Scientist: What surface does the binder cover? The target is the UDP-binding domain of an actinomycete UDP-glucose/GDP-mannose dehydrogenase family protein, and the binder is a nanobody.

Target sequence: MLLLGASYKPNIADTRETPALPVASGLLKSGADVVYHDPNVPEFAVGERELDRVERVEDGLREADLAILLQDHACYDPVRLVASRCLLLDTRGKLAGENIRHL

Starting nanobody: QVQLVESGGGLVRTGGSLRLSCAASGSESPILYFKWYRQAPGLQREWIATILIGNVPYYASSVEGRFTGSRENEETVYLYLNNLEPEDTAVYYCEVLELKRLAEYWGQGTQVTVSS

Folding the sequences together gives this model.
Amino acid sequence: MLLLGASYKPNIADTRETPALPVASGLLKSGADVVYHDPNVPEFAVGERELDRVERVEDGLREADLAILLQDHACYDPVRLVASRCLLLDTRGKLAGENIRHL
Amino acid sequence: QVQLVESGGGLVRTGGSLRLSCAASGSESPILYFKWYRQAPGLQREWIATILIGNVPYYASSVEGRFTGSRENEETVYLYLNNLEPEDTAVYYCEVLELKRLAEYWGQGTQVTVSS
Repeated sequence: MLLLGASYKPNIADTRETPALPVASGLLKSGADVVYHDPNVPEFAVGERELDRVERVEDGLREADLAILLQDHACYDPVRLVASRCLLLDTRGKLAGENIRHL
Repeated sequence: QVQLVESGGGLVRTGGSLRLSCAASGSESPILYFKWYRQAPGLQREWIATILIGNVPYYASSVEGRFTGSRENEETVYLYLNNLEPEDTAVYYCEVLELKRLAEYWGQGTQVTVSS
């Protein structure tokens, strides 16, 4: 599982009140492997567990079974996200494509 | 295979409340989300809420503030319908996405009727 966007607001490093926290917690409790990407959040923990950070979105999308777009940072290019082969849940309503699932 | 059963529908007066439930069984892996849709006669299905893993809710603007979705546990979600109006009359459906198979499942629906 790849989480895109760990911060509460676009292009901000603040992770307080982020949806990434409860989503990651639920996935970890379910036994999923969870990694994240965020351009502004170098470290992200759920309780005492620090999540592995993906440096490049493309590498994370290649390896993930499912990606979840939780925050729409400027670095997330819609064309490149859709062009990936990764199944992607779009919680921001920004993407359209065969591999895109919506809320 | 996952089987879904919606329940809790009924007849209520304007301003009334109902609690719908969606129970999923037979899943071999965690459920990523529970979605609620509704369909009134002669209209297209309307998305109304999604409750994502970790109990993270999202709502359509038409119901935000009146409806509340919450996971009871990993297999059951509730949708609390408050301040109901006649326009809320519809069959309410639940849909889930199972993580391992990335497969979607849906139920038979539960009827909600709001009288003036």

Colleague: It covers a largely nonpolar patch: a helix bearing P22, V23, G26, L27 and S30, strand residue L89, and loop residues including L87, T91 and the terminal L103. The nanobody's CDR2 lies along the helix, while its K35 hydrogen-bonds to the backbone of target H102. Numbering is sequential along each chain. All structures and binding outcomes here are computed from a model, not measured.

Scientist: What happens with L32->M and I53->F in the nanobody?

Colleague: That mutant is predicted to bind far more weakly. In the starting design, L32 of CDR1 grazes target L27, L66, I68 and L89, and I53 of CDR2 rests against G26 and L27. The mutant has no reliable placement. A phenyl ring may be too bulky against the helix, but either replacement could be responsible.

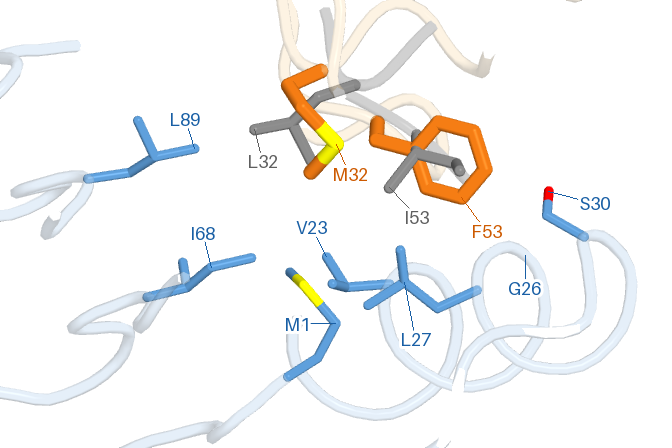
I53->F and L32->M near target G26, L27 and L89, with old side chains gray, new ones orange and target residues blue. Only one of the repeated predictions is pictured each time, with dashes for its possible hydrogen bonds; the discussion ignores those that don't recur across predictions.

Scientist: And L97->F with L102->H, both in CDR3?

Colleague: The calculation favors this pair, making it the best design so far. L97 has no consistent contact, whereas F97 brushes target L87 and R101. Binder H102 keeps the leucine's contact with L87 and adds D65. A polar ring plausibly suits that boundary between nonpolar and acidic residues, though the credit can't be divided.

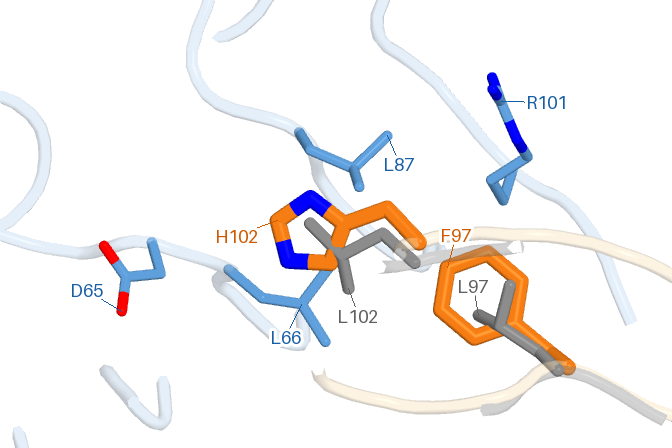
L102->H and L97->F beside target D65, L87 and R101.

Scientist: On that design, how about L52->K and L99->F?

Colleague: They are predicted to impair binding severely. L52 in CDR2 lies against target V23, and L99 in CDR3 against M1; after the replacements, the model can't settle on a complex. Lysine would bring charge to a nonpolar contact, and phenylalanine may crowd its site.

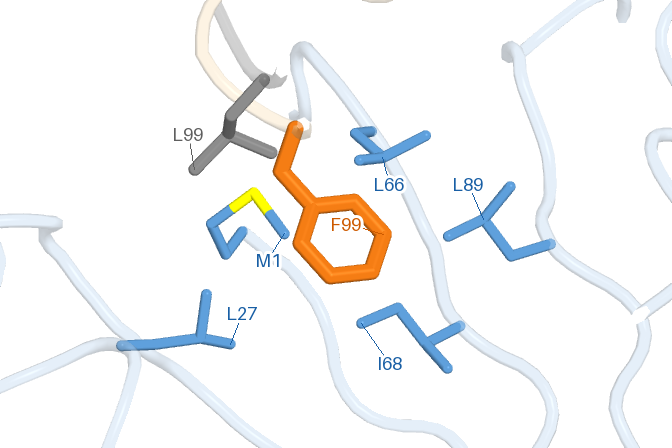
L99->F among target M1, L27, L66, I68 and L89.

Scientist: What about Y33->M with L52->Y?

Colleague: That mutant is far inferior by the score. Y33 in CDR1 ordinarily covers target L89, with L52 on V23, but now the docking is uncertain. Tyrosine may be too large at 52, although this pair alone can't show that.

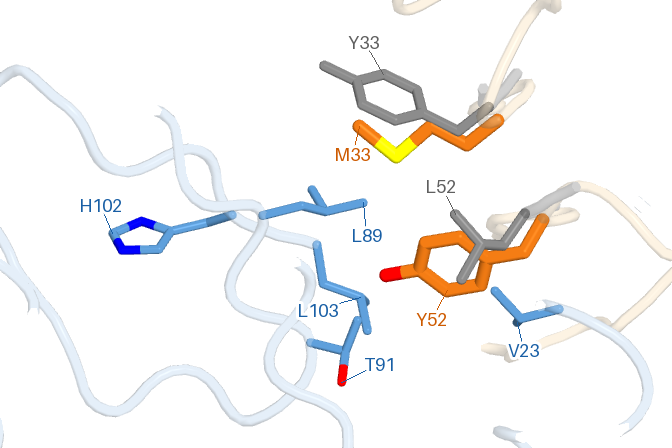
L52->Y and Y33->M near target V23, L89 and L103.

Scientist: How do L32->V and G54->R fare?

Colleague: They are strongly disfavored by the calculation. In the best design so far, L32 leans on target L89, and G54 in CDR2 skims P22 and G26. No dependable pose emerges for the mutant. Valine shortens the reach toward the strand, while arginine may not fit where glycine approaches the helix.

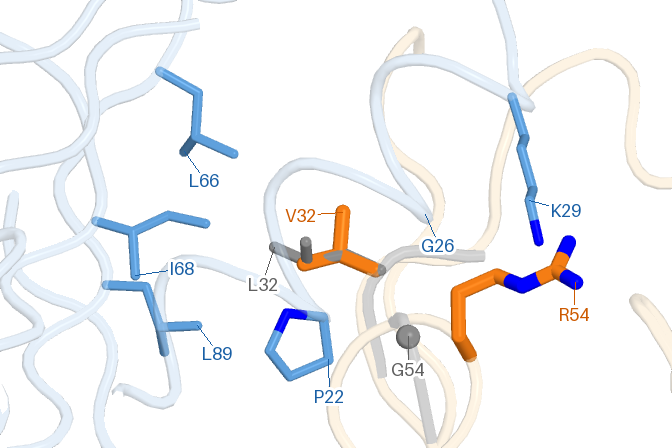
G54->R and L32->V near target P22, G26 and L89, with the mutant laid onto the earlier pose.

Scientist: Suppose Y33->M comes with K100->R?

Colleague: Tighter binding is predicted, and this becomes the best design so far. M33 retains the contact with target L89. In CDR3, K100 has no stable partner, but R100 hydrogen-bonds to the backbone of target S30, a natural job for a guanidinium group. Binder L99 also gains L27. These gains seem to outweigh losing binder H102's contact with D65 and binder E104's salt bridge to R101. Since M33 is tolerated here, L52->Y looks like the earlier pair's problem.

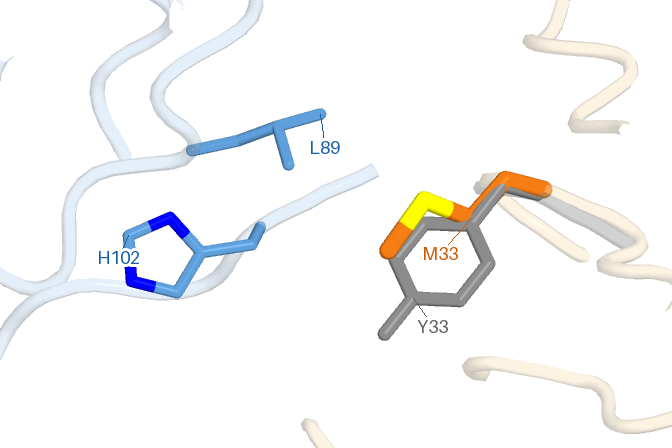
Y33->M beside target L89 and H102.

Scientist: Building on that, what do V56->A and Y58->T do?

Colleague: Predicted binding becomes much weaker. In CDR2, V56 sits against target P22 and V23, and Y58 against T91 and L103. Both replacements shrink the side chain, presumably leaving nonpolar surface uncovered, and the mutant can't be placed with confidence.

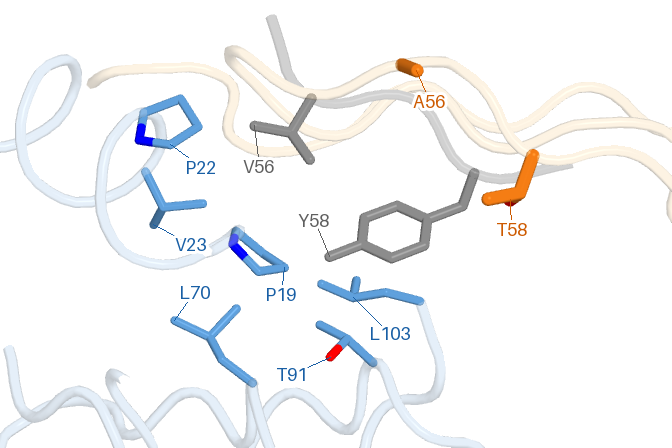
Y58->T and V56->A near target P22, V23, T91 and L103.

Scientist: And M33->F together with F97->Q?

Colleague: By the score, that mutant is inferior. F33 doesn't keep methionine's hold on target L89, and Q97 loses phenylalanine's light contact with L87 and R101. Aromaticity alone can't explain it, since tyrosine at 33 does reach L89, and either loss could matter.

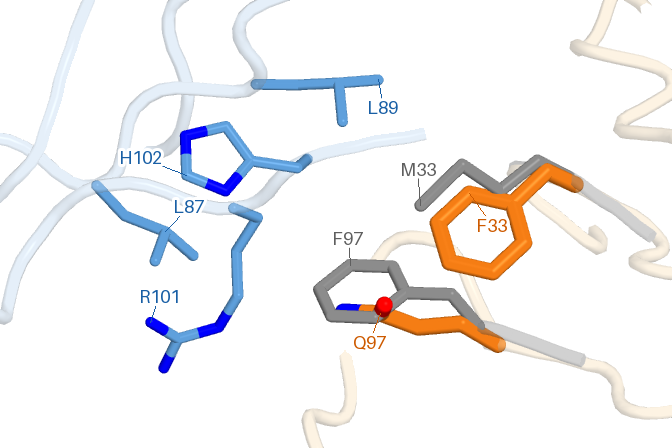
M33->F and F97->Q near target L87, L89 and R101.

Scientist: What if L52->Y is combined with L99->F?

Colleague: The calculation disfavors that heavily. The leucines meet target V23 and, from position 99, M1 and L27; with aromatic rings there, no convincing complex forms. Both sites may be sized for leucine, though neither replacement appears alone.

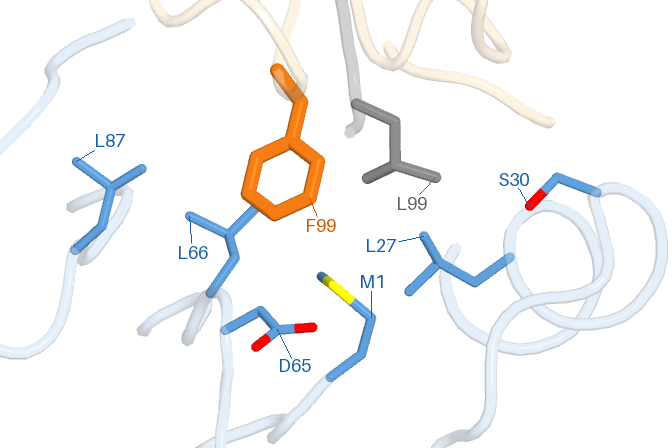
L99->F near target M1 and L27, with the mutant laid onto the earlier pose.

Scientist: How about K35->L and Y58->N?

Colleague: A large loss of binding is predicted. K35 in CDR1 bonds to the backbone of target H102 and lies against L103. Leucine can't donate that side-chain hydrogen bond and only brushes R101 and H102. N58 keeps just a faint touch on T91 and L103. Binder L32 picks up L89, and M33 and L52 pick up L103, apparently without compensating.

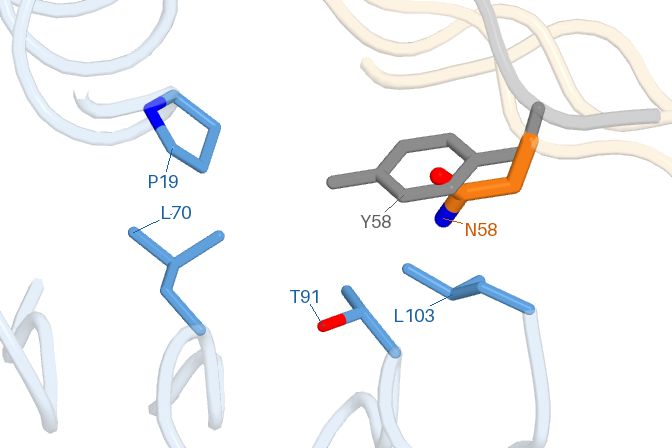
Y58->N near target T91 and L103.

Scientist: What comes of P30->A with I53->N?

Colleague: This mutant is predicted to bind much more weakly. In CDR1, alanine loosens proline's contact with target S30. N53 still lies against G26 and L27, and even adds a hydrogen bond to L27's backbone. The contacts don't readily explain so large a drop; burying a polar amide may cost more than the bond returns.

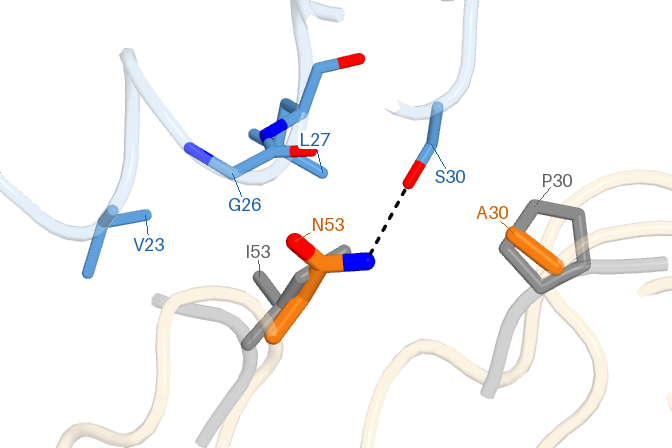
I53->N and P30->A beside target G26, L27 and S30.

Scientist: And G54->N with L99->I?

Colleague: They are predicted to impair binding greatly, and the nanobody adopts a different pose. Position 54 moves from target P22 and G26 to the fringe of D65, L66 and L87, while position 99 trades M1 and L27 for V23 and T91. Losing glycine's flexibility, or branching near the backbone at 99, could upset the original fit.

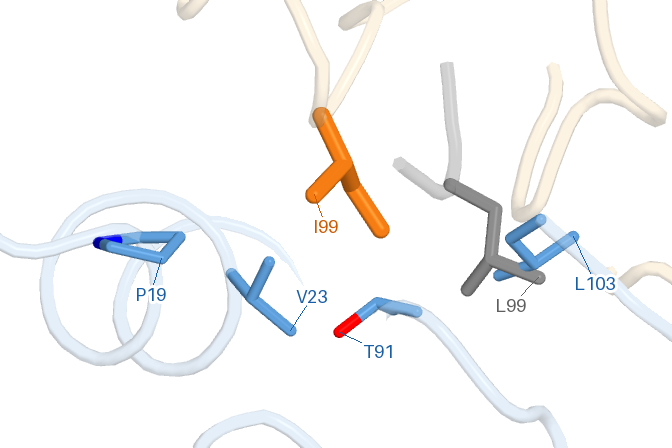
L99->I near target V23 and T91, with the old binder laid onto the new pose.

Scientist: Where does Y58->T with R100->T land?

Colleague: It is greatly inferior by the score. The mutant has no trustworthy pose, and threonine is probably too short to reproduce either Y58's cover of target T91 and L103 or R100's bond to the S30 backbone.

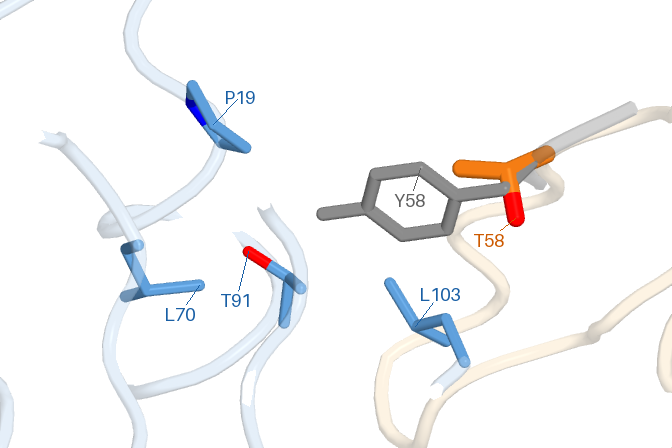
Y58->T near target T91 and L103.

Scientist: What about E28->D and P30->S in CDR1?

Colleague: They are predicted to improve binding, so this is now the best design so far. Neither acid at 28 holds a steady contact, and the binder's new serine touches target S30 more lightly than proline does. The contacts at these positions don't explain the gain; a change in the loop's shape is one possibility.

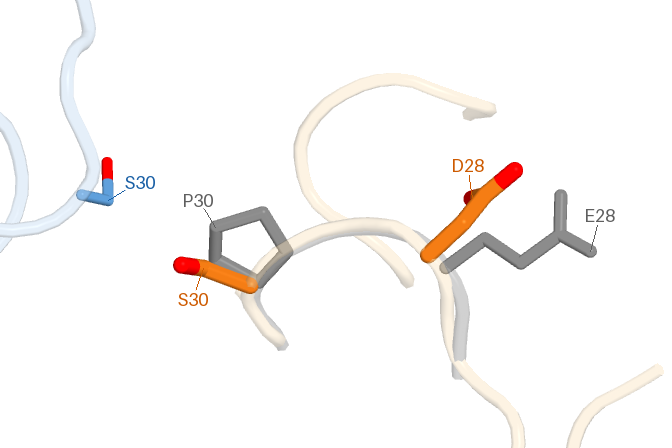
P30->S and E28->D near target S30.

Scientist: From there, how do R100->N and E104->D in CDR3 do?

Colleague: The calculation disfavors them. R100 here bonds to the backbones of target S30 and G31, while the shorter asparagine finds no lasting partner. D104 forms a salt bridge with target R101, which E104 only grazes, but that seems insufficient to offset the loss.

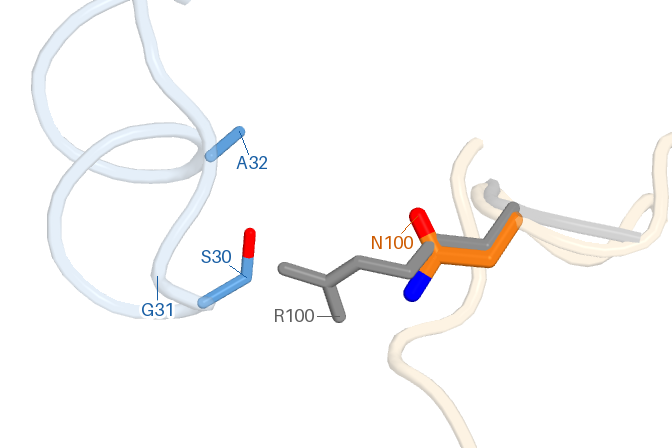
R100->N near target S30, G31 and A32.

Scientist: And I53->T with R100->P?

Colleague: That mutant is predicted to bind more weakly. T53 contacts target V23 and L27 rather than G26 and L27. Proline has no donor to replace arginine's bonds to the target backbone. Binder F97 also loses R101 and L99 loses L27, suggesting a wider disturbance of CDR3.

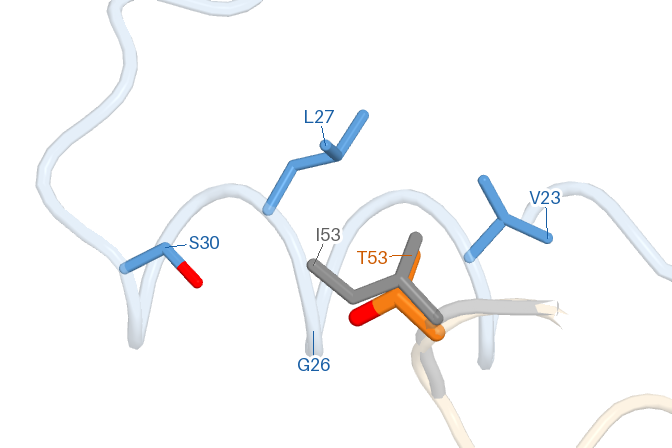
I53->T beside target V23, G26 and L27.

Scientist: What is the result of I53->V and Y58->R?

Colleague: Predicted binding falls sharply, and the model finds no secure arrangement. Valine offers less surface than isoleucine to target G26 and L27, while arginine puts a charge where the tyrosine ring meets T91 and L103. Either could contribute.

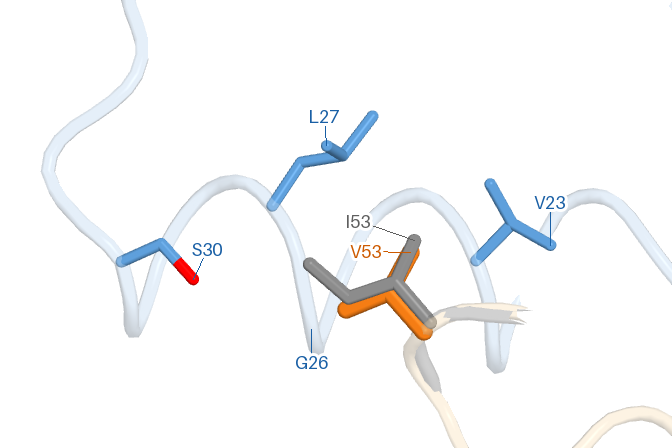
I53->V beside target V23, G26 and L27.

Scientist: So which design is best overall?

Colleague: The one carrying E28->D, P30->S, Y33->M, L97->F, K100->R and L102->H. It is predicted to bind far more tightly than the starting nanobody, with a confidently modelled interface.

Final nanobody: QVQLVESGGGLVRTGGSLRLSCAASGSDSSILMFKWYRQAPGLQREWIATILIGNVPYYASSVEGRFTGSRENEETVYLYLNNLEPEDTAVYYCEVFELRRHAEYWGQGTQVTVSS

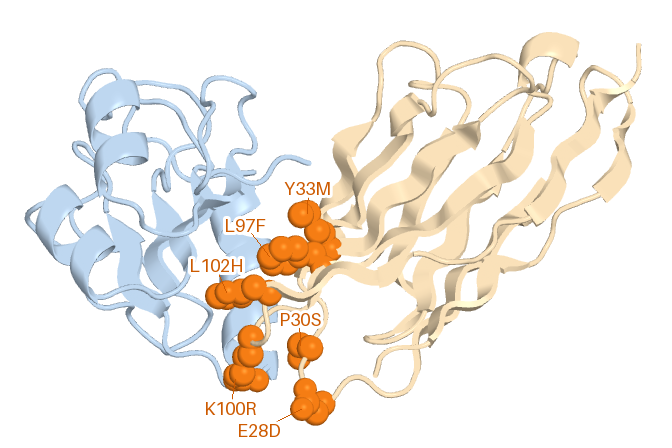
The whole final complex, target pale blue and binder pale orange, with side chains that differ from the start as orange spheres.

Scientist: What does this target want from a binder?

Colleague: The predictions favor closely fitting aliphatic side chains along the target helix: binder L52 on V23, I53 on G26 and L27, V56 on P22 and V23, and L99 on L27 and nearby M1, with glycine kept at 54. Target L103 is covered by binder Y58 and T50 of CDR2 and framework W47, and target L89 by M33.

Around that core, they favor long hydrogen-bond donors reaching the target backbone: binder K35 to H102, and R100 to S30 and G31. The rings of binder F97 and H102 rest on target R101 and L87, respectively.

They disfavor mutants with aromatic bulk at 52, 53 or 99, charged or polar replacements on the helix, loss of the ring at 58, or shorter side chains at 35 and 100. Because the replacements come in pairs, these preferences are inferences. A new hydrogen bond or salt bridge doesn't guarantee better predicted binding when existing contacts are given up.